A methionine sat on a helix at the heart of the site, among acidic side chains and beside a loop carrying a histidine and a neighbouring phenylalanine. The target was an HMA domain-containing protein from Bacteroidota, possibly just one domain of it, and the binder was an antibody Fv. Every structure and binding effect described here was computed, and none was measured.

Target sequence: MKRAKLLIVFLLVTIAFSSNAQSKKLVKESFKVWGKCDMCQERIEDFSYEIEGVKFCRWNISTKIFNVKYDPKKTSTEKIQKAIASIGHDTELYSAKEEDYNNLHFCCKYERKK

Starting design: VH: EVQLLESGGDLIQPGGSLRLSCAASGVTRGLRAMSWVRQAPGKGLEWVSIIFGSGSTHYADSVKGRFTISRDNSKNTLYLQMHSLRAEDTAVYYCARLNAIVMYDVWGKGTTVTVSS VL: DIVMTQSPSFLSASVGDRVTITCRASQGVTIHVAWYQQKPGKAPKLLIQAASTLASGVPSRFSGSGSGTEFTLTISSLQPEDFATYYCQQGYSLPFTFGQGTKVEIK

The two are predicted to dock like this:
């Protein structure tokens, strides 16, 4: 009686651990990315899609808000913001290096964050 | 991968109108930023126009007011509407796609426009 | 408009030669220069982007250098398939502009 009940519980536990959905869950985040023009939008979005784990992104030119959906097993908001800063765009968590900012296209020279 | 194919080039008289098309295949995020670049016979490359993902458009001074770049995102097709054509518009017209660092990494095969009487 | 001036306009060379083509911008363009190869009847092909970065699938005998106003394309050992016309292009500001081209022909 006890041994048969234990086997049934153990079997049910192993069935319950057979895979589901954890790999399907994406994180949605929004944060400011400093930038200025349509060329900035193309750069920020196209570069961000190359970051492993990023599934969707959009940077709004008017509001400066970057919206992103990503796989948390592969990346994080910190990694995404650091990567965007590495191409010359200040983010909420990271400032671009002066050299990377200075190498921006003419229209992309935004007013830097303080 | 991404391929671009232009069509609509023709022989036309000065003052005429023509519409070029550029069909994109293999795209995963739509057209993004696209340009027309032309090359007159025996001459170099000349940038003509760009349309950004936002829909914003820009033109070379030589074509402003005569040419209109546009696109149909549902068909993944870029257009160049040309009016008031001149002999100096005679060229091979290429469509080209910008990559993430704003360089033309994908080009079509070109379509030929000849403007002569 | 930013004027891109290539030198030389024409170059005759032998297989195995080292070839250098220069491009001068009329004002600073930082690193936003591309180099293209074009063969007769074909579309341009991107070789170098951001002054010095080799495009995907381009042989390592091609290299680029420069920033600001002066840029160089080098072919370390010219091959038969390298006889073509080469263009520099600035992508720093609109309107984007190309050099007049450098035709490389077999000697």
């Amino acid at each position: 009686m006890k041994r048969a009940k234990l086997l049934i519980v153990f079997l049910l536990v192993t069935i319950a651990f057979s895979s589901n959905a954890q790999s399907k869950k994406l994180v949605k985040e929004s944060f400011k990315v400093w930038g200025k023009c349509d060329m900035c939008q193309e750069r920020i979005e196209d570069f961000s899609y190359e970051i492993e784990g990023v599934k969707f992104c959009r940077w709004n030119i008017s509001t400066k808000i970057f919206n992103v959906k990503y796989d948390p097993k592969k990346t994080s908001t910190e990694k995404i913001q650091k990567a965007i800063a590495s191409i010359g765009h200040d983010t909420e968590l990271y400032s671009a290096k002066e050299e990377d900012y200075n190498n921006l296209h003419f229209c992309c020279k935004y007013e830097r964050k303080k | 991968e991404v391929q671009l194919l232009e069509s609509g080039g023709d022989l036309i008289q000065p003052g005429g109108s023509l519409r070029l098309s550029c069909a994109a295949s293999g795209v995963t995020r739509g057209l993004r930023a696209m340009s027309w670049v032309r090359q007159a016979p025996g001459k170099g490359l000349e940038w003509v126009s760009i349309i950004f993902g936002s829909g914003s458009t820009h033109y070379a001074d030589s074509v402003k007011g005569r040419f209109t770049i546009s696109r149909d995102n549902s068909k993944n097709t870029l257009y160049l509407q040309m009016h008031s054509l001149r002999a100096e518009d005679t060229a091979v017209y290429y469509c080209a796609r910008l990559n993430a660092i704003v360089m033309y990494d994908v080009w079509g095969k070109g379509t030929t426009v000849t403007v002569s009487s | 408009d930013i004027v891109m001036t290539q030198s030389p306009s024409f170059l005759s060379a032998s297989v195995g030669d080292r070839v250098t083509i220069t491009c001068r911008a009329s004002q600073g363009v930082t690193i936003h220069v591309a180099w293209y190869q074009q063969k007769p009847g074909k579309a341009p092909k991107l070789l170098i982007q951001a002054a010095s970065t080799l495009a995907s699938g381009v042989p390592s005998r091609f290299s680029g250098s420069g920033s600001g106003t002066e840029f160089t394309l080098t072919i370390s050992s010219l091959q038969p398939e390298d006889f073509a016309t080469y263009y520099c292009q600035q992508g720093y500001s609109l309107p984007f502009t190309f050099g007049q081209g450098t035709k490389v022909e077999i000697k």

Numbering ran sequentially along each chain. Binder residues are marked heavy or light, and unmarked residues belong to the target. At the start, the heavy chain faced the helix bearing Asp38, Met39, Glu42, Arg43, Glu45 and Asp46, while the light chain lay mainly along Asn103, His105 and Phe106. Each step was compared with the reference, the best design up to that point.

The first step combined heavy Ile101→Val in CDR-H3 with light His32→Asn in CDR-L1, and predicted affinity was higher. Heavy Ile101 had only grazed His105, and valine made no lasting contact. Light Asn32 kept the hydrogen bond to the Asn103 backbone but stopped leaning on His105. Nearby, heavy Leu98 reached Met39 and the heavy Ala100 backbone bonded to Arg43. Smaller side chains may have let the loops settle, though neither swap could be credited alone. Both entered the reference.

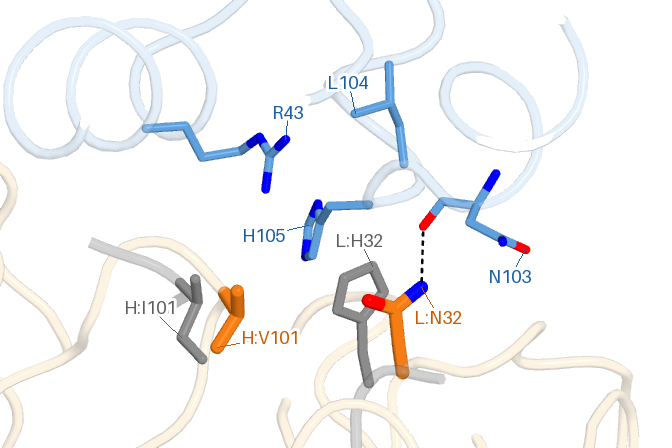
Light His32→Asn and heavy Ile101→Val near Arg43, Asn103 and His105, with old side chains gray, new ones orange and target residues blue. The close-ups each come from a single predicted structure, whose polar contacts are dashed; a bond that most other predictions lack is treated as absent in the text.

Heavy Val102→Met in CDR-H3, with light Ile31→Phe in CDR-L1, was predicted to bind much more weakly. The methionine extended beyond Met39 to Glu42 and His105, and the phenylalanine rested on Asn103 as isoleucine had. The newly gained heavy Leu98 contact and heavy Ala100 bond disappeared. Either larger side chain may have crowded the interface.

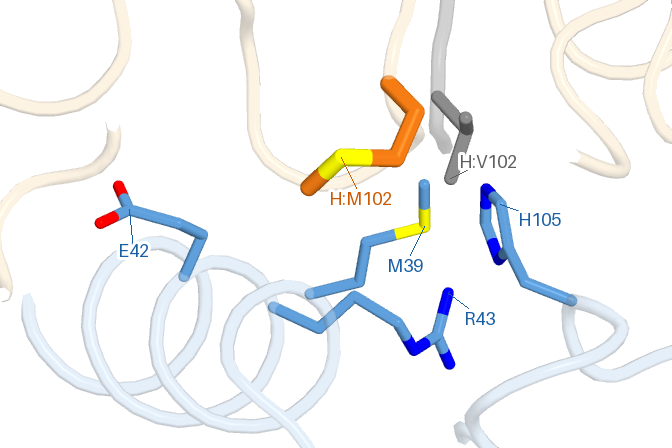
Heavy Val102→Met beside Met39, Glu42, Arg43 and His105.

Heavy Ala100→Pro in CDR-H3 and light Thr30→Met in CDR-L1 were together predicted to be severely damaging. The alanine backbone had bonded to Arg43, and the threonine had lain against Asn103. The variant could not be placed reliably on the target, so its contacts were unknown. Proline restricts the backbone and lacks an amide hydrogen, making a distorted loop one possible cause.

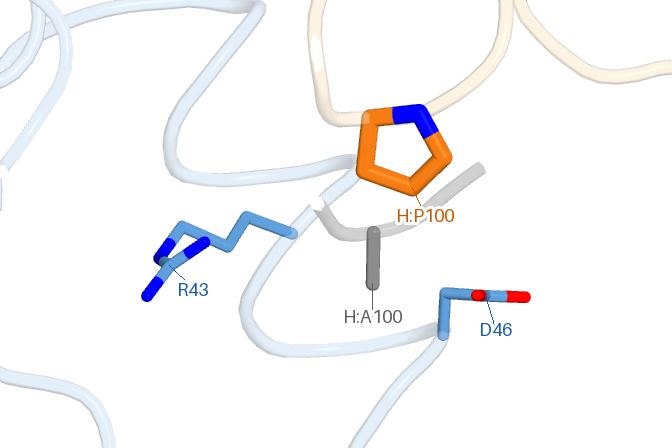
Heavy Ala100→Pro near Arg43 and Asp46.

With heavy Gly53→Thr in CDR-H2 and heavy Val102→His, the design was predicted to bind more tightly. Threonine retained glycine's backbone bond to Glu42 and added one from its hydroxyl. Where valine had touched only Met39, histidine bonded to that residue's backbone and also reached Arg43 and His105. Heavy Arg32 formed salt bridges with Glu42 and Glu45. Either swap could have supplied the gain, and the pair was carried forward.

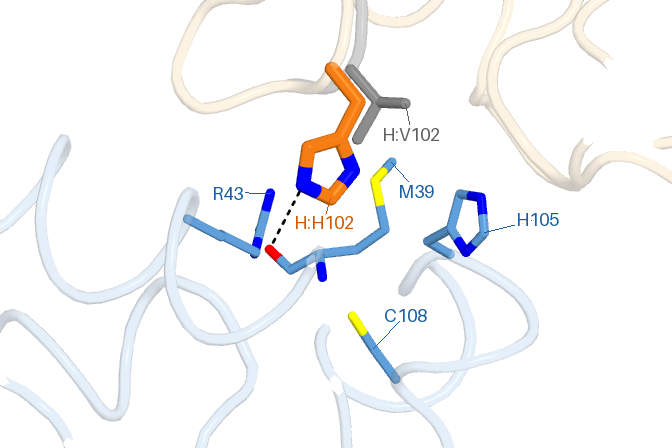
Heavy Val102→His among Met39, Arg43, His105 and Cys108.

Heavy Thr28→Ser in CDR-H1 left predicted affinity about the same. Neither residue held a persistent contact, so the missing methyl group presumably had little to do at the interface. The reference kept threonine.

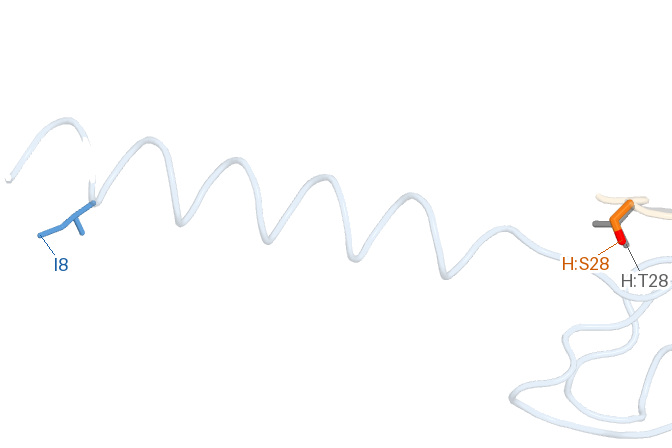
Heavy Thr28→Ser, shown with Ile8.

Predicted affinity was lower for heavy Arg29→Lys in CDR-H1 paired with light Leu94→Tyr in CDR-L3. The arginine had formed a salt bridge with Asp46 and lain against Tyr49, whereas lysine paired with Glu50. The tyrosine pressed on His105, which leucine had only brushed. Heavy Arg32 also turned from Glu42 and Glu45 to Glu50. Keeping the positive charge was apparently not enough to preserve the network, although the tyrosine may have shared the blame.

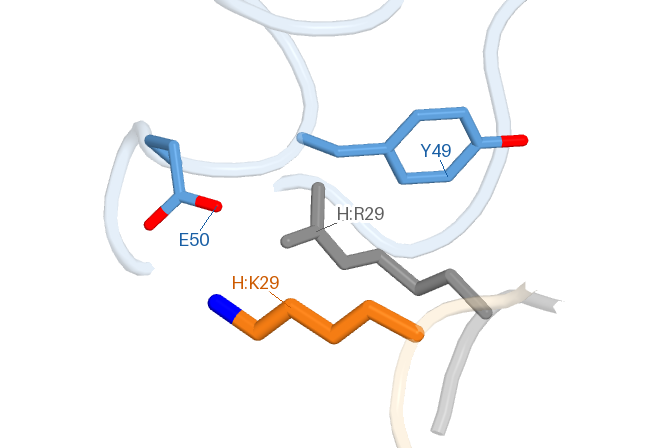
Heavy Arg29→Lys near Tyr49 and Glu50, with the old binder laid onto the new pose.

The next step, heavy Thr28→Val with light Phe96→Leu in CDR-L3, was predicted to be strongly damaging. Heavy position 28 still made no stable contact. Light Phe96 had rested against Met39, but leucine fell short of it, and heavy Ala100 left Asp46. Aromatic rings pair well with methionine sulfur, so losing the ring seemed the likelier cause.

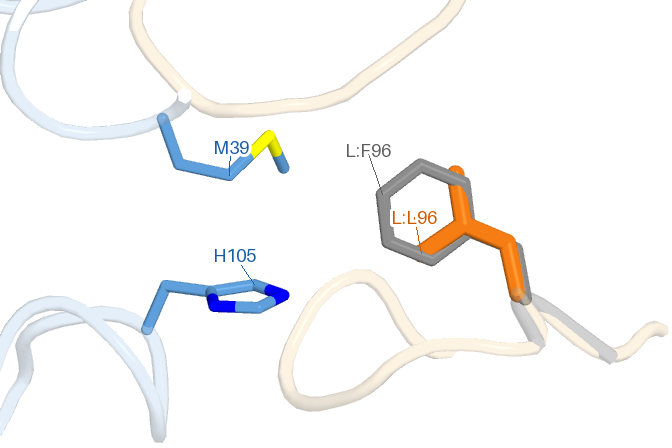
Light Phe96→Leu beside Met39 and His105.

A design carrying heavy Arg29→Ser and heavy Ala100→Gly was predicted to bind more weakly. Serine still touched Tyr49 but could not form the salt bridge to Asp46. Glycine made a backbone bond to Asp46 in place of alanine's bond to Arg43 and its close fit against Asp46. The lost charge pair or a looser CDR-H3 could have accounted for the decline.

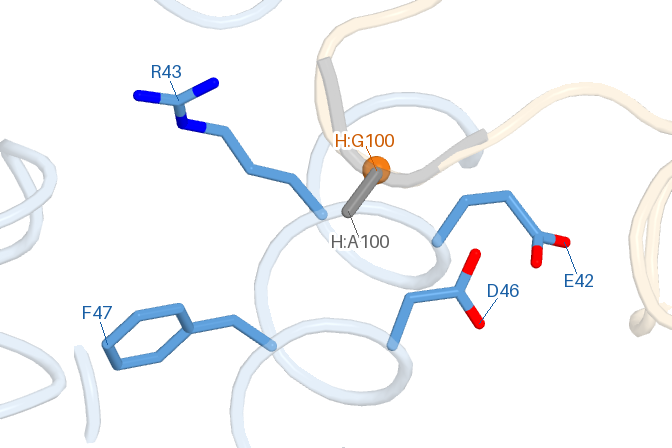
Heavy Ala100→Gly near Glu42, Arg43, Asp46 and Phe47.

Heavy Phe52→Tyr and heavy Ser54→Thr, both in CDR-H2, made predicted affinity much lower. Tyrosine covered Asp38, Met39 and Glu42 as phenylalanine had, and threonine kept the hydrogen bond to Asp38 while sitting more snugly against it. However, heavy Arg32 lost its bridges to Glu42 and Glu45, and heavy Leu98 left Met39. These small additions may have nudged the heavy chain out of register.

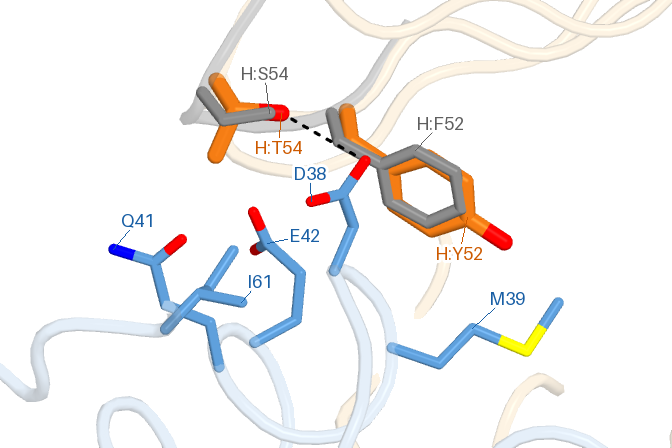
Heavy Phe52→Tyr and heavy Ser54→Thr against Asp38, Met39, Gln41, Glu42 and Ile61.

Heavy Ser56→Asn in CDR-H2, together with light Ile31→Leu, was predicted to be tolerated, with no clear gain. Asparagine preserved the hydrogen bond to Asp38 and lay closer against it, and leucine took over the contact with Asn103. Each seemed to do its predecessor's job, and the reference stayed as it was.

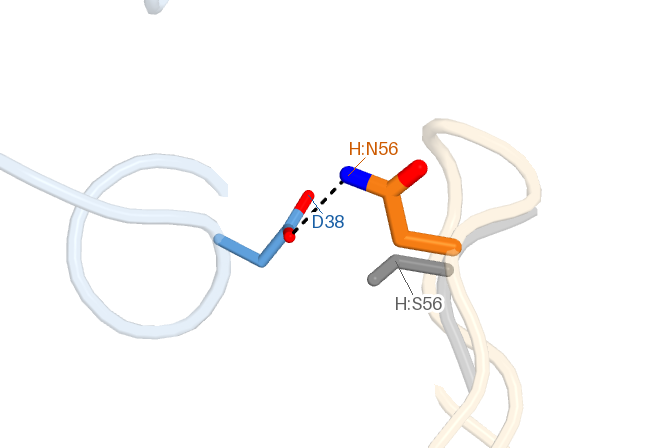
Heavy Ser56→Asn beside Asp38.

For light Gly91→Ala in CDR-L3, predicted affinity was essentially unchanged. Both residues merely skimmed His105. Heavy Ala100 lost its bond to Arg43 and heavy His102 drew away from His105, suggesting that neither contact was critical. The swap was not kept.

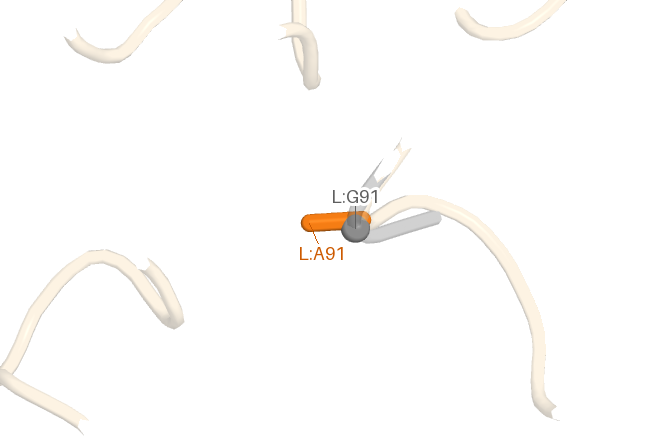
Light Gly91→Ala, with no target residue close enough to be drawn.

Heavy His102→Leu, made alone, was predicted to be advantageous. Leucine gave up the hydrogen bond to the Met39 backbone but fitted among Met39, Glu42, Arg43 and His105. Light Asn32 and light Gly91 engaged His105, and light Thr30 bonded to the Asn103 backbone, although some other contacts lapsed. The pocket, probably lined by the nonpolar parts of its side chains, appeared to suit a branched hydrocarbon better than a polar ring. This design became the reference.

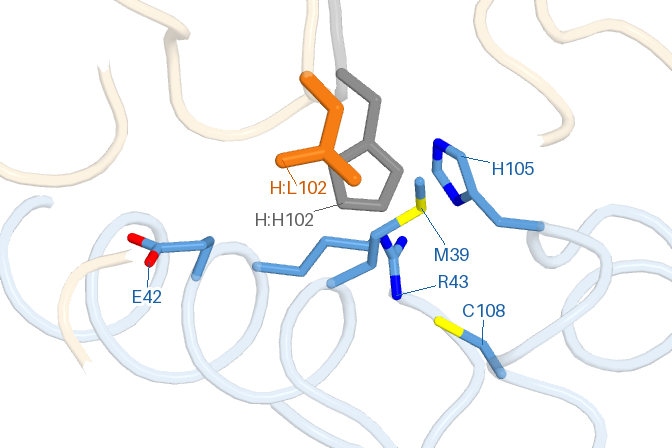
Heavy His102→Leu among Met39, Glu42, Arg43, His105 and Cys108.

The pairing of heavy Thr53→Ala and heavy Leu102→Asp was predicted to bind far more weakly. Alanine kept only the backbone bond to Glu42. Aspartate still touched Met39 and His105 but lost Glu42 and Arg43, forming no salt bridge with the arginine. Burying an unpaired negative charge near Glu42 was probably costly, on top of the missing hydroxyl.

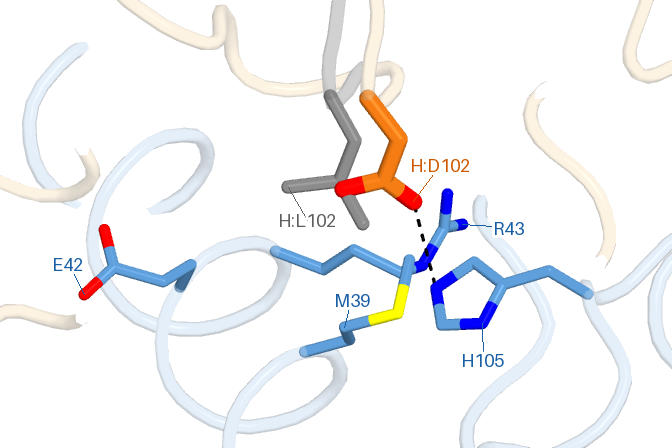
Heavy Leu102→Asp near Met39, Glu42, Arg43 and His105.

Heavy Leu102→Val with light Phe96→Tyr was predicted to be damaging. The shorter valine reached Met39 and His105 but no longer Glu42 or Arg43. Tyrosine kept a ring against Met39, while light Leu94 slipped off it. An underfilled pocket or the added hydroxyl could have been responsible.

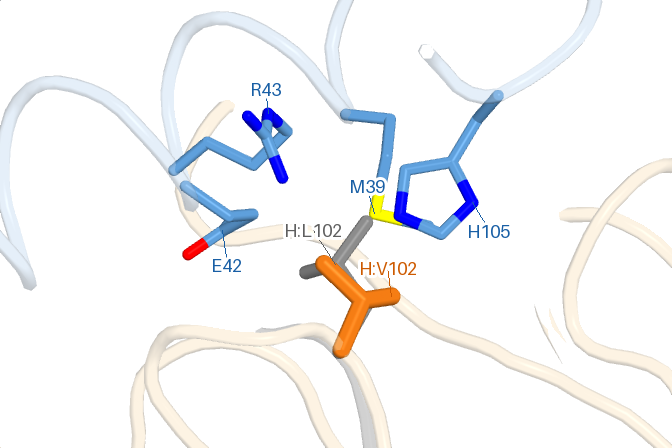
Heavy Leu102→Val near Met39, Glu42, Arg43 and His105.

Heavy Val101→Ile and heavy Leu102→Ile produced no clear change in predicted affinity. Heavy Ile101 only brushed Arg43 and His105, adding little to valine's slight contact. Heavy Ile102 held Arg43 and His105 but let go of Met39 and Glu42. A branched side chain of leucine's size seemed sufficient here even with a different footprint. Neither swap was retained.

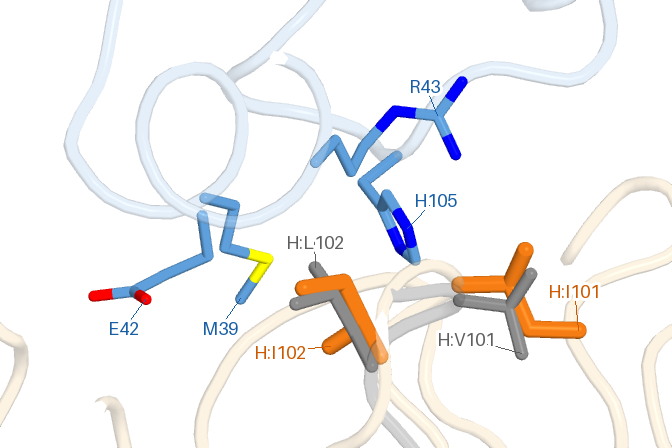
Heavy Leu102→Ile and heavy Val101→Ile beside Met39, Glu42, Arg43 and His105.

With heavy Ser54→Asp and light Ile31→Val, predicted affinity was far lower. The serine had hydrogen-bonded to Asp38, and the isoleucine had lain against Asn103. No trustworthy arrangement of the complex emerged. Repulsion between the new carboxylate and Asp38 was a plausible cause, though the valine was never tested separately.

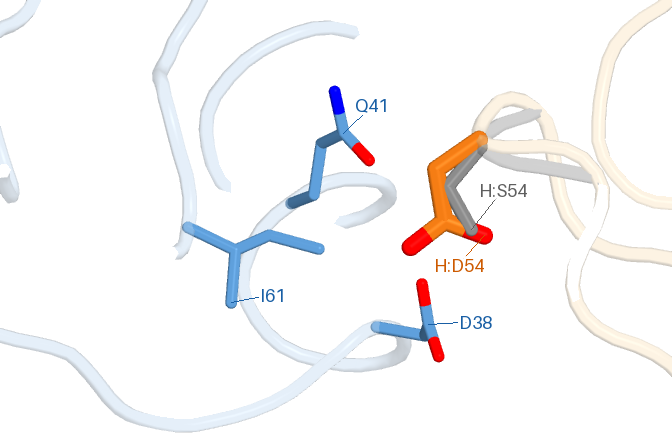
Heavy Ser54→Asp near Asp38, Gln41 and Ile61, with the variant laid onto the earlier design's pose.

The best design overall came from the heavy His102→Leu step. Relative to the start, it carried heavy Gly53→Thr, heavy Ile101→Val, heavy Val102→Leu and light His32→Asn. It was predicted to bind much more tightly than the starting design, with a confidently modelled interface.

Final design: VH: EVQLLESGGDLIQPGGSLRLSCAASGVTRGLRAMSWVRQAPGKGLEWVSIIFTSGSTHYADSVKGRFTISRDNSKNTLYLQMHSLRAEDTAVYYCARLNAVLMYDVWGKGTTVTVSS VL: DIVMTQSPSFLSASVGDRVTITCRASQGVTINVAWYQQKPGKAPKLLIQAASTLASGVPSRFSGSGSGTEFTLTISSLQPEDFATYYCQQGYSLPFTFGQGTKVEIK

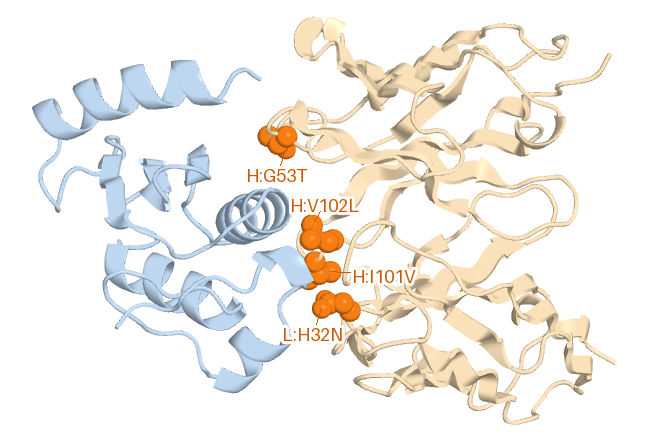
The whole final complex, with the target pale blue, the binder pale orange and side chains that differ from the start as orange spheres.

The predictions favored a binder that met the acidic helix with positive charges and hydrogen-bond donors: heavy Arg29 and Arg32 for Glu42, Glu45 and Asp46, heavy Thr53 for Glu42, and small neutral polar residues at heavy 54 and 56 for Asp38. Around Met39 they favored phenylalanines at heavy 52 and light 96, with leucine or isoleucine at heavy 102 filling the space toward Arg43 and His105. Light Asn32 and Tyr92 held the stretch from Asn103 to Phe106, partly through its backbone. The changes to avoid, all judged from paired swaps, were acidic residues at heavy 54 or 102, proline or glycine at heavy 100, replacement of heavy Arg29, and alteration of either phenylalanine beside Met39.